# Mutating a nanobody against a DUF2007 domain-containing protein

The target is a DUF2007 domain-containing protein from the Chryseobacterium group.

Target sequence: MELITLRIFNTEIEAEMLKIFLETNGVEAFVFGNILANTYNLFNTTSGGVQLKVSENDFEKANELMTEFYNKDNQ

Starting nanobody, numbered sequentially along the chain: QLQLVESGGGLVQAGGSMRLSCAASGSGTNVMDGWHRQAPGKQRELVAAIIGDRTLYDDSVKGRFTISRDNTKNTVYLQMNSLKVEDTAVYYCARLVREGGLQTYWGQGTQVTVSS

This is the structural model for those sequences.
């Protein structure tokens, strides 16, 4: 089962917030901040911040929940 | 429809404490409460959140700030201790409610000024 990135956040607190929302709706999610010291991360100059990941099997449901979560933000 | 009203802001000396309140009135199922702050010339940032029985804090305030909720008063609090000049900002409460779809409501903001 592969984990894929649902969204990238500027701060850990924002990522954790969506993670908890997903979990209360039955979707397990995982926060990856700061670069891990391994070869892949050394080649990936991640200035992009904190990543929230879900399994590929949960991606569609997670994306629907995320869209509902943010459907009114700023637009 | 929901209304949020912040109170408790003001002037405080560095090292001091202050408690903000966010009273909610109206309908909708509460999903999440949060406190944000915005200093002059900066973007608004999430400071603390409460979701069910889970709480989250930005690294800059961990150990100093505590978010809590009193469901009998439909009020969310932010206890701020060991205040620093850098905490000076307008503080906004926000609530995510389910009222058909999800809707975020914001308070008017309350000024917190920390003097050295």
């Amino acid at each position: 089962m592969e984990l894929i990135t649902l969204r990238i956040f500027n701060t850990e607190i924002e990522a954790e917030m969506l993670k908890i929302f997903l979990e209360t709706n039955g979707v397990e999610a995982f926060v990856f901040g700061n670069i891990l010291a391994n070869t892949y991360n050394l080649f990936n100059t991640t200035s992009g911040g904190v990543q929230l990941k879900v399994s590929e099997n949960d991606f569609e449901k997670a994306n629907e929940l995320m869209t509902e979560f943010y459907n009114k933000d700023n637009q | 429809q929901l209304q949020l009203v912040e109170s408790g802001g003001g002037l405080v000396q560095a090292g001091g404490s202050m408690r903000l309140s966010c009273a909610a009135s109206g309908s909708g199922t509460n999903v999440m409460d949060g406190w944000h702050r915005q200093a002059p010339g900066k973007q608004r940032e999430l400071v603390a959140a409460i979701i069910g029985d889970r709480t989250l804090y930005d690294d800059s305030v961990k150990g100093r700030f505590t978010i809590s909720r009193d469901n009998t008063k439909n009020t969310v609090y932010l206890q701020m201790n060991s205040l620093k000049v850098e905490d000076t900002a307008v503080y906004y409460c926000a609530r995510l409610v389910r009222e058909g779809g999800l809707q975020t409501y914001w308070g008017q903001g309350t000024q917190v000024t920390v003097s050295s």

Every structure and binding effect here is computed, so each is a plausible estimate rather than a measurement.

## Y57P

What happens when proline replaces Tyr57 in the binder's CDR2?

Prediction: Binding is expected to be weaker. Tyr57 only grazes the target's Ile13, yet the variant cannot be placed reliably on the target. Proline restricts the backbone and removes its amide hydrogen, which may disturb the neighboring binder residues.

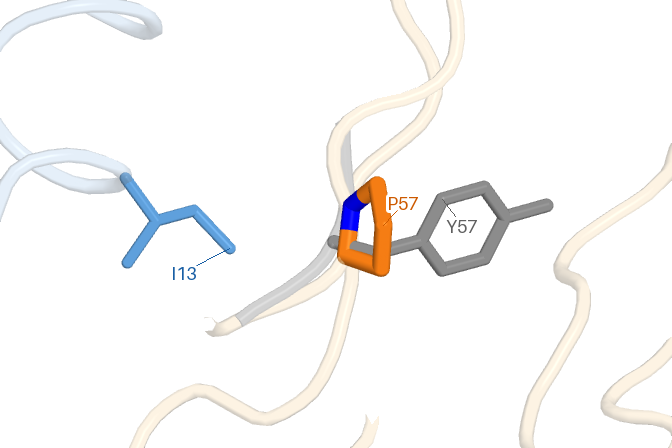
Y57P beside Ile13, with the old side chain gray, the new one orange and target residues blue. Only one of the repeated predictions is pictured each time, with dashes for its possible hydrogen bonds; a bond that most other predictions lack is treated as absent in the text.

## L102M

Can methionine stand in for Leu102 in the binder's CDR3?

Prediction: The calculation disfavors it. Leu102 rests against the target's Phe21 and Glu68, both in helices, and with methionine the binding mode becomes uncertain. Both side chains are hydrophobic, so shape or flexibility may matter here.

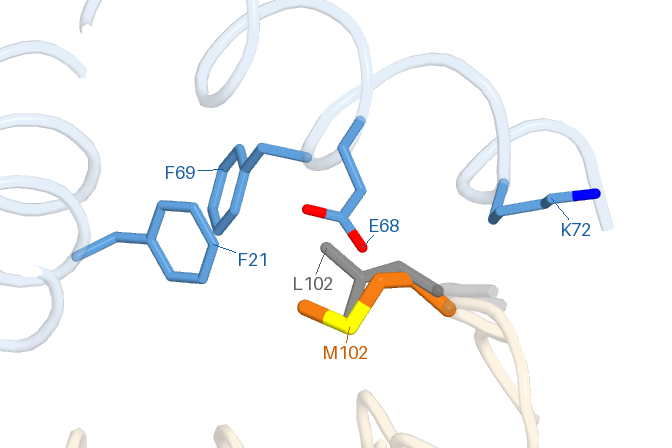
L102M with target residues Phe21, Glu68, Phe69 and Lys72.

## L102H

How does histidine fare at the same position?

Prediction: Modelled binding is greatly reduced. No dependable complex emerges. Histidine's polar ring is probably a poor substitute for leucine against the nonpolar face of the target's Phe21.

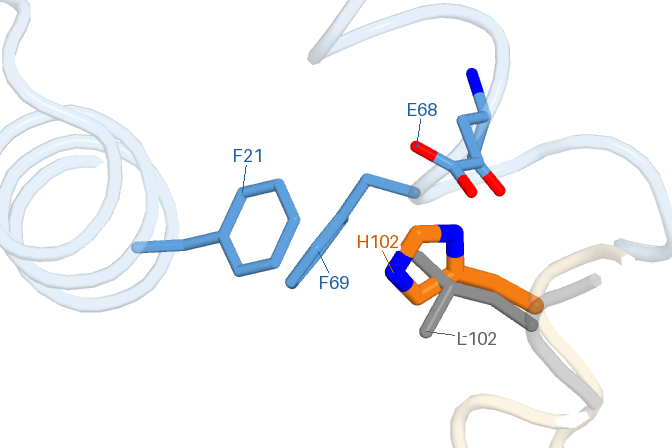
L102H laid onto the earlier design's pose, near target Phe21, Glu68 and Phe69.

## G101I and L102I

What if the binder's Gly101 and Leu102 both become isoleucine?

Prediction: This variant is expected to be a weaker binder. Gly101 originally just brushes the target's Glu68, and the new contacts are uncertain. Side chains that branch next to the backbone could reshape CDR3, though either mutation might be responsible.

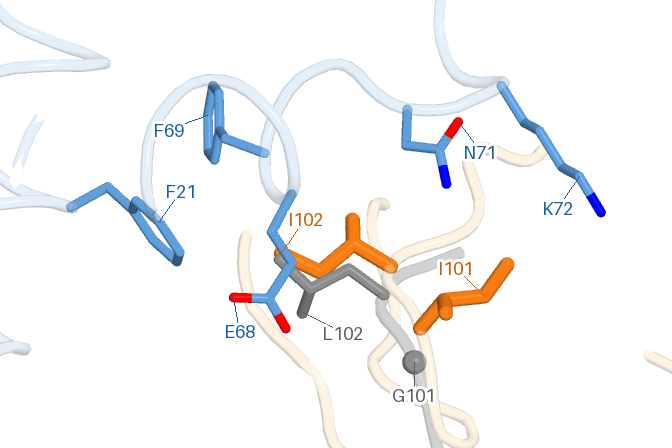
G101I and L102I near target Phe21, Glu68 and Phe69.

## L56N, Y57H and D58E

Suppose three consecutive CDR2 residues become asparagine, histidine and glutamate. What follows?

Prediction: The variant is strongly disfavored. Leu56 normally nestles among the target's Ile13, Glu16, Met17 and Ile20, while Asp58 leans on Ile13. The variant finds no convincing placement. Putting polar asparagine on this largely hydrophobic helix face is a plausible cause, but it is not tested alone.

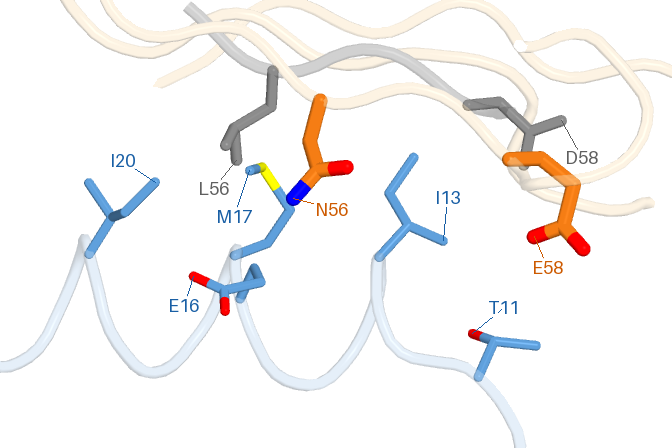
L56N and D58E with target Thr11, Ile13, Glu16, Met17 and Ile20.

## G101N and L102W

What do asparagine at 101 and tryptophan at 102 do for CDR3?

Prediction: Computed binding falls sharply. Leucine's fit against the target's Phe21 and Glu68 gives way to an unresolved interface. Tryptophan may be too bulky, or the loop may need glycine's flexibility.

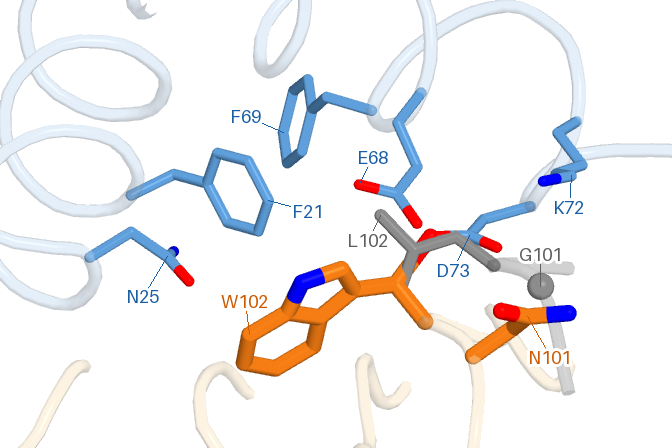
G101N and L102W near target Phe21, Asn25, Glu68 and Phe69.

## D58I

What comes of trading the charged Asp58 in CDR2 for isoleucine?

Prediction: Expected binding is reduced. Asp58 lies against the target's Ile13, so a hydrophobic replacement looks reasonable, but the variant has no well-defined bound position. That contact does not explain the preference for aspartate.

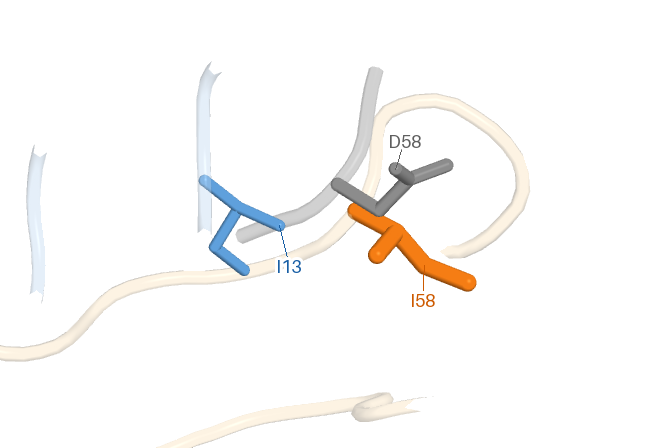
D58I next to target Ile13.

## V31I and Y57V

How does the binder respond to isoleucine at 31 in CDR1 and valine at 57 in CDR2?

Prediction: It is expected to be a stronger binder, and it replaces the starting design as the incumbent. Ile31 keeps valine's contact with the target's Phe21, and Val57, like tyrosine, only skims the target's Ile13. Isoleucine's extra carbon may cover the aromatic ring better, but neither mutation can be credited separately.

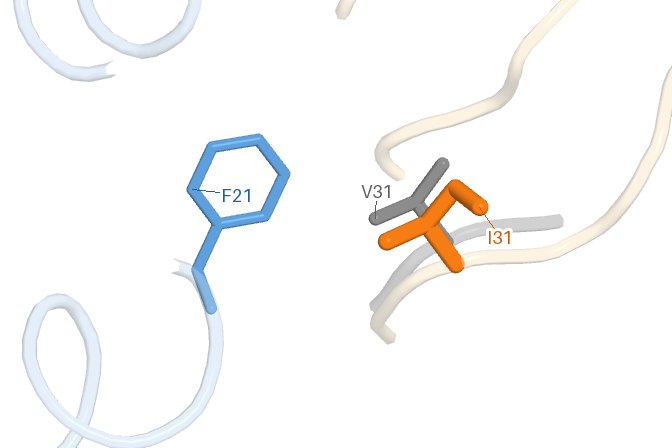
V31I beside target Phe21.

## R54Y and D58R

With those mutations carried forward, what if CDR2 takes tyrosine at 54 and arginine at 58?

Prediction: The calculation heavily disfavors the pair. In the incumbent, Arg54 meets the target's Ile20 and Asp58 meets its Ile13. The variant's arrangement is too uncertain to read. A long cationic side chain may fit badly at 58, although the tyrosine could also contribute.

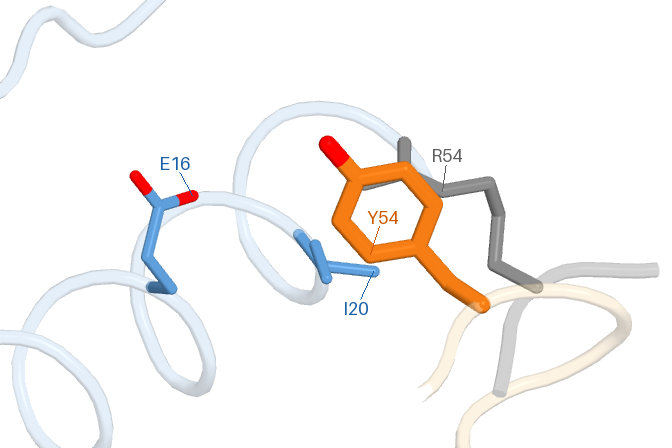
R54Y with target Glu16 and Ile20.

## I51Y

What is the effect of tyrosine in place of Ile51 in CDR2?

Prediction: A much weaker binder is expected. Ile51 sits against the target's Met17 and Ile20, a good match for a compact hydrocarbon side chain. With tyrosine there is no trustworthy complex, perhaps because the longer ring crowds the helix or buries its hydroxyl without a partner.

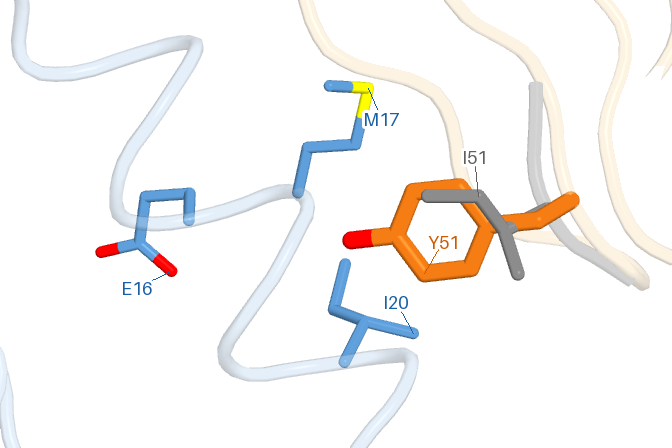
I51Y laid onto the earlier design's pose, with target Glu16, Met17 and Ile20.

## T104W

And if Thr104 in CDR3 grows into tryptophan?

Prediction: Modelled binding is improved, making this variant the incumbent. Threonine scarcely reaches the target's Asn74 and Gln75. Tryptophan presses against the target's Phe69 and Asn74 and hydrogen-bonds to the Phe69 backbone. Its indole offers both a broad surface and a hydrogen-bond donor, which probably explains the gain.

Elsewhere, binder Met32 picks up target Phe21 and binder Leu46 picks up target Glu14, while binder Ile51 loses target Met17.

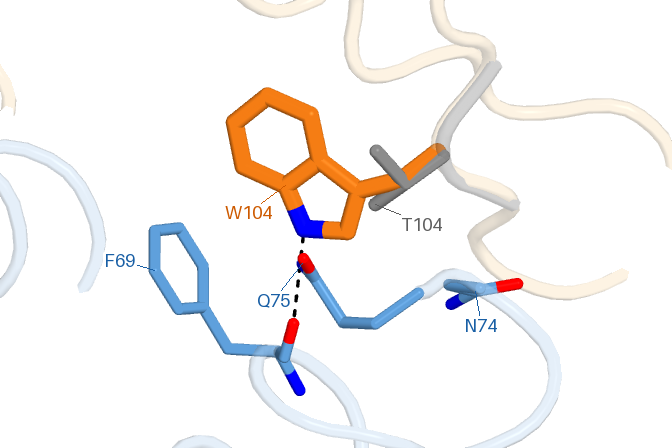
T104W with target Phe69, Asn74 and Gln75.

## R54W, L96M and G101Y

What about tryptophan at 54 in CDR2, together with methionine at 96 and tyrosine at 101 in CDR3?

Prediction: The combination is strongly disfavored. Trp54 retains contact with the target's Ile20 but loses the salt bridge that Arg54 makes to target Glu23 in this incumbent. Met96 keeps the target's Phe69 but gives up leucine's contact with Phe21. Tyr101 only brushes the target's Glu68 and Asn74, adding little over glycine. The losses may explain the result, but their shares are unknown.

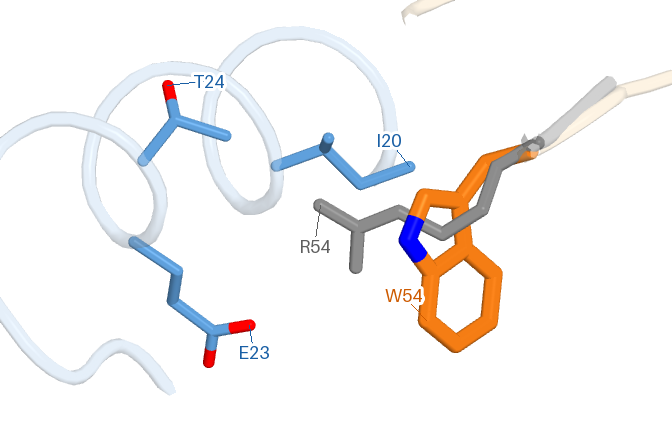
R54W near target Ile20, Glu23 and Thr24.

## G52A, L96V and Q103R

How do alanine at 52 in CDR2, and valine at 96 and arginine at 103 in CDR3, work together?

Prediction: The calculation favors them, and all three join the incumbent. Ala52 lightly touches the target's Ile20 and Thr24, where glycine has no lasting contact. Val96 holds the target's Phe69 but releases Phe21. Arg103 stays against the target's Asn74 without glutamine's hydrogen bond.

Meanwhile, binder Ile51 gains target Phe21, binder Leu102 gains target Phe69, and binder Met32 loses both. The benefit may come from repacking around these rings, though the contacts single out no mutation.

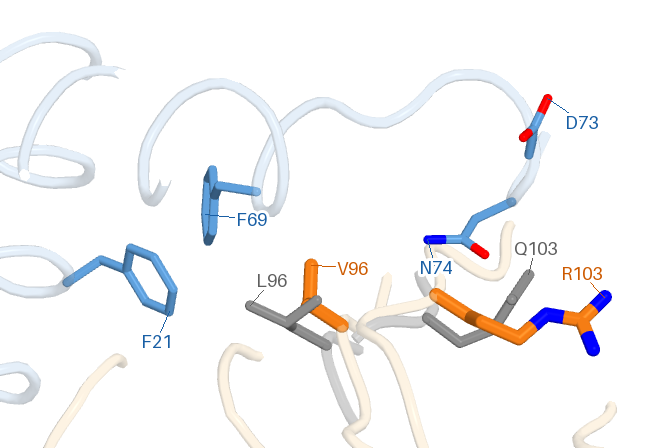
Q103R and L96V with target Phe21, Phe69, Asp73 and Asn74.

## L102Y

In this background, what does tyrosine do in place of the binder's Leu102?

Prediction: Computed binding is essentially unchanged, and the incumbent keeps leucine. Tyr102 meets the same target residues, Phe21, Glu68 and Phe69. An aromatic ring can apparently fit here, although the earlier substitutions at 102 use a different background and are not directly comparable.

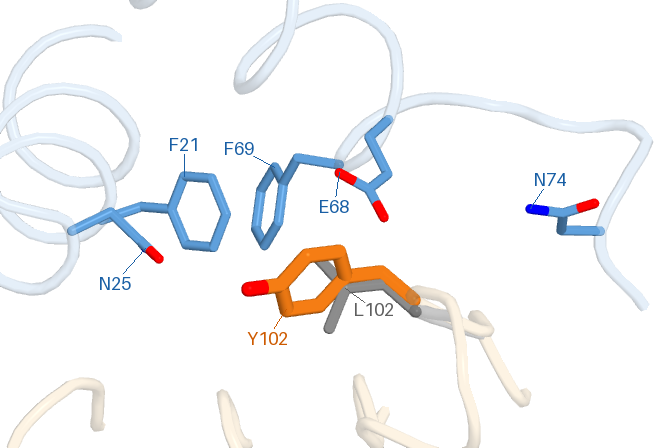
L102Y among target Phe21, Asn25, Glu68, Phe69 and Asn74.

## T29I

What happens when Thr29 in CDR1 becomes isoleucine?

Prediction: The variant is expected to bind about as well as the incumbent, which stays in place. Neither side chain makes a persistent contact with the target, so the added hydrophobic surface probably has nothing to cover.

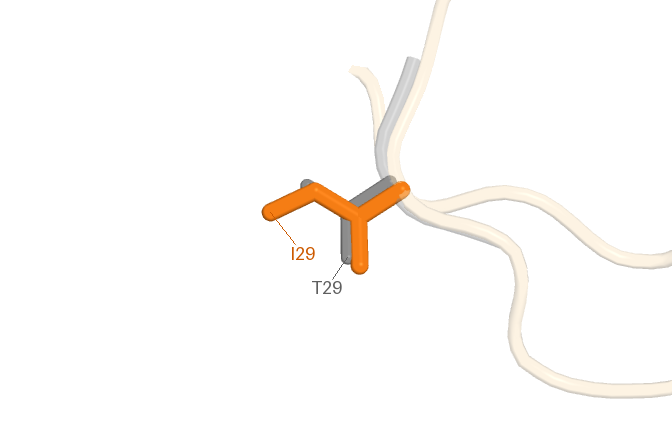
T29I, with no target residue close enough to be drawn.

## D58Y and W104L

Suppose the binder takes tyrosine at 58 and leucine at 104. Which way does it go?

Prediction: Modelled binding is greatly reduced. In the incumbent, Asp58 contacts the target's Ile13, and Trp104 now lies against the target's Phe69 and Tyr70 while keeping its backbone hydrogen bond. The variant cannot be positioned with confidence. Leucine's side chain cannot supply that bond, but the change at 58 may also be costly.

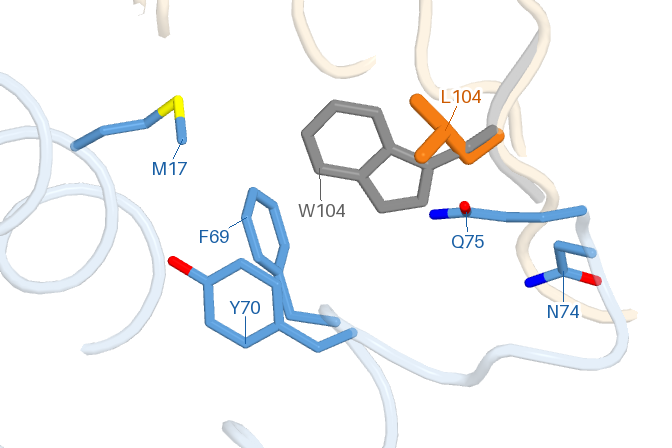
W104L laid onto the earlier design's pose, near target Phe69, Tyr70 and Asn74.

## D58L, V96F and W104Q

What results from leucine at 58, phenylalanine at 96 and glutamine at 104 in the binder?

Prediction: This is expected to be a far weaker binder. Leu58 contacts the target's Thr11 instead of Ile13, and Phe96, like valine, meets the target's Phe69. Gln104 rests on the target's Asn74, losing tryptophan's hydrogen bond and its packing with Phe69 and Tyr70. Binder Leu46 also loses target Glu14. Removing the indole is a likely cause, though it is not isolated.

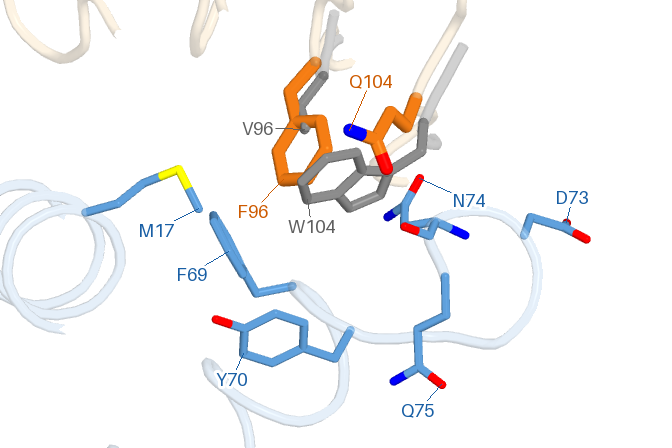
W104Q and V96F near target Met17, Phe69, Tyr70 and Asn74.

## The best design: V31I, G52A, Y57V, L96V, Q103R and T104W

The final incumbent is predicted to bind far better than the starting nanobody, and its interface is modelled with confidence.

Final sequence: QLQLVESGGGLVQAGGSMRLSCAASGSGTNIMDGWHRQAPGKQRELVAAIIADRTLVDDSVKGRFTISRDNTKNTVYLQMNSLKVEDTAVYYCARVVREGGLRWYWGQGTQVTVSS

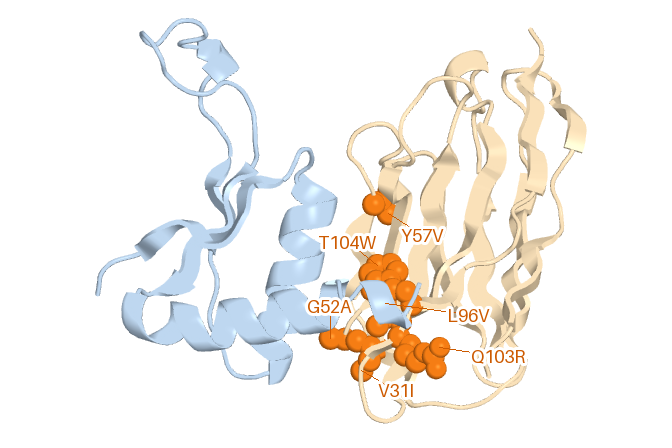
The whole final complex, with the target pale blue, the binder pale orange and side chains that differ from the start as orange spheres.

## What does this target want from a binder?

The predictions favor aliphatic side chains along the target helix bearing Ile13, Met17, Ile20 and Phe21. The binder supplies these through Ile31, Met32, Ile51, Leu56 and the framework residue Leu46.

Around the target's Phe69 and Tyr70, they favor tryptophan at binder position 104, which combines packing with a backbone hydrogen bond and is the only improvement traced to a single mutation. Binder position 102 spans the target's Phe21 and Phe69 with leucine or, comparably, tyrosine. Ala52, Val96 and Arg103 are supported only as a group, as are Ile31 and Val57.

Among the binder's charged residues, Arg98 forms a salt bridge with target Glu68. Arg54 lies against target Ile20, while its bridge to Glu23 comes and goes. Asp59 remains near the like-charged target Glu12, an untested pairing.

The calculations argue against proline at binder position 57, tyrosine at 51, and methionine or histidine at 102. Every variant replacing Arg54, Leu56, Asp58, Gly101 or Trp104 is also disfavored, so the predictions favor keeping them, although of these only Asp58 is ever replaced on its own.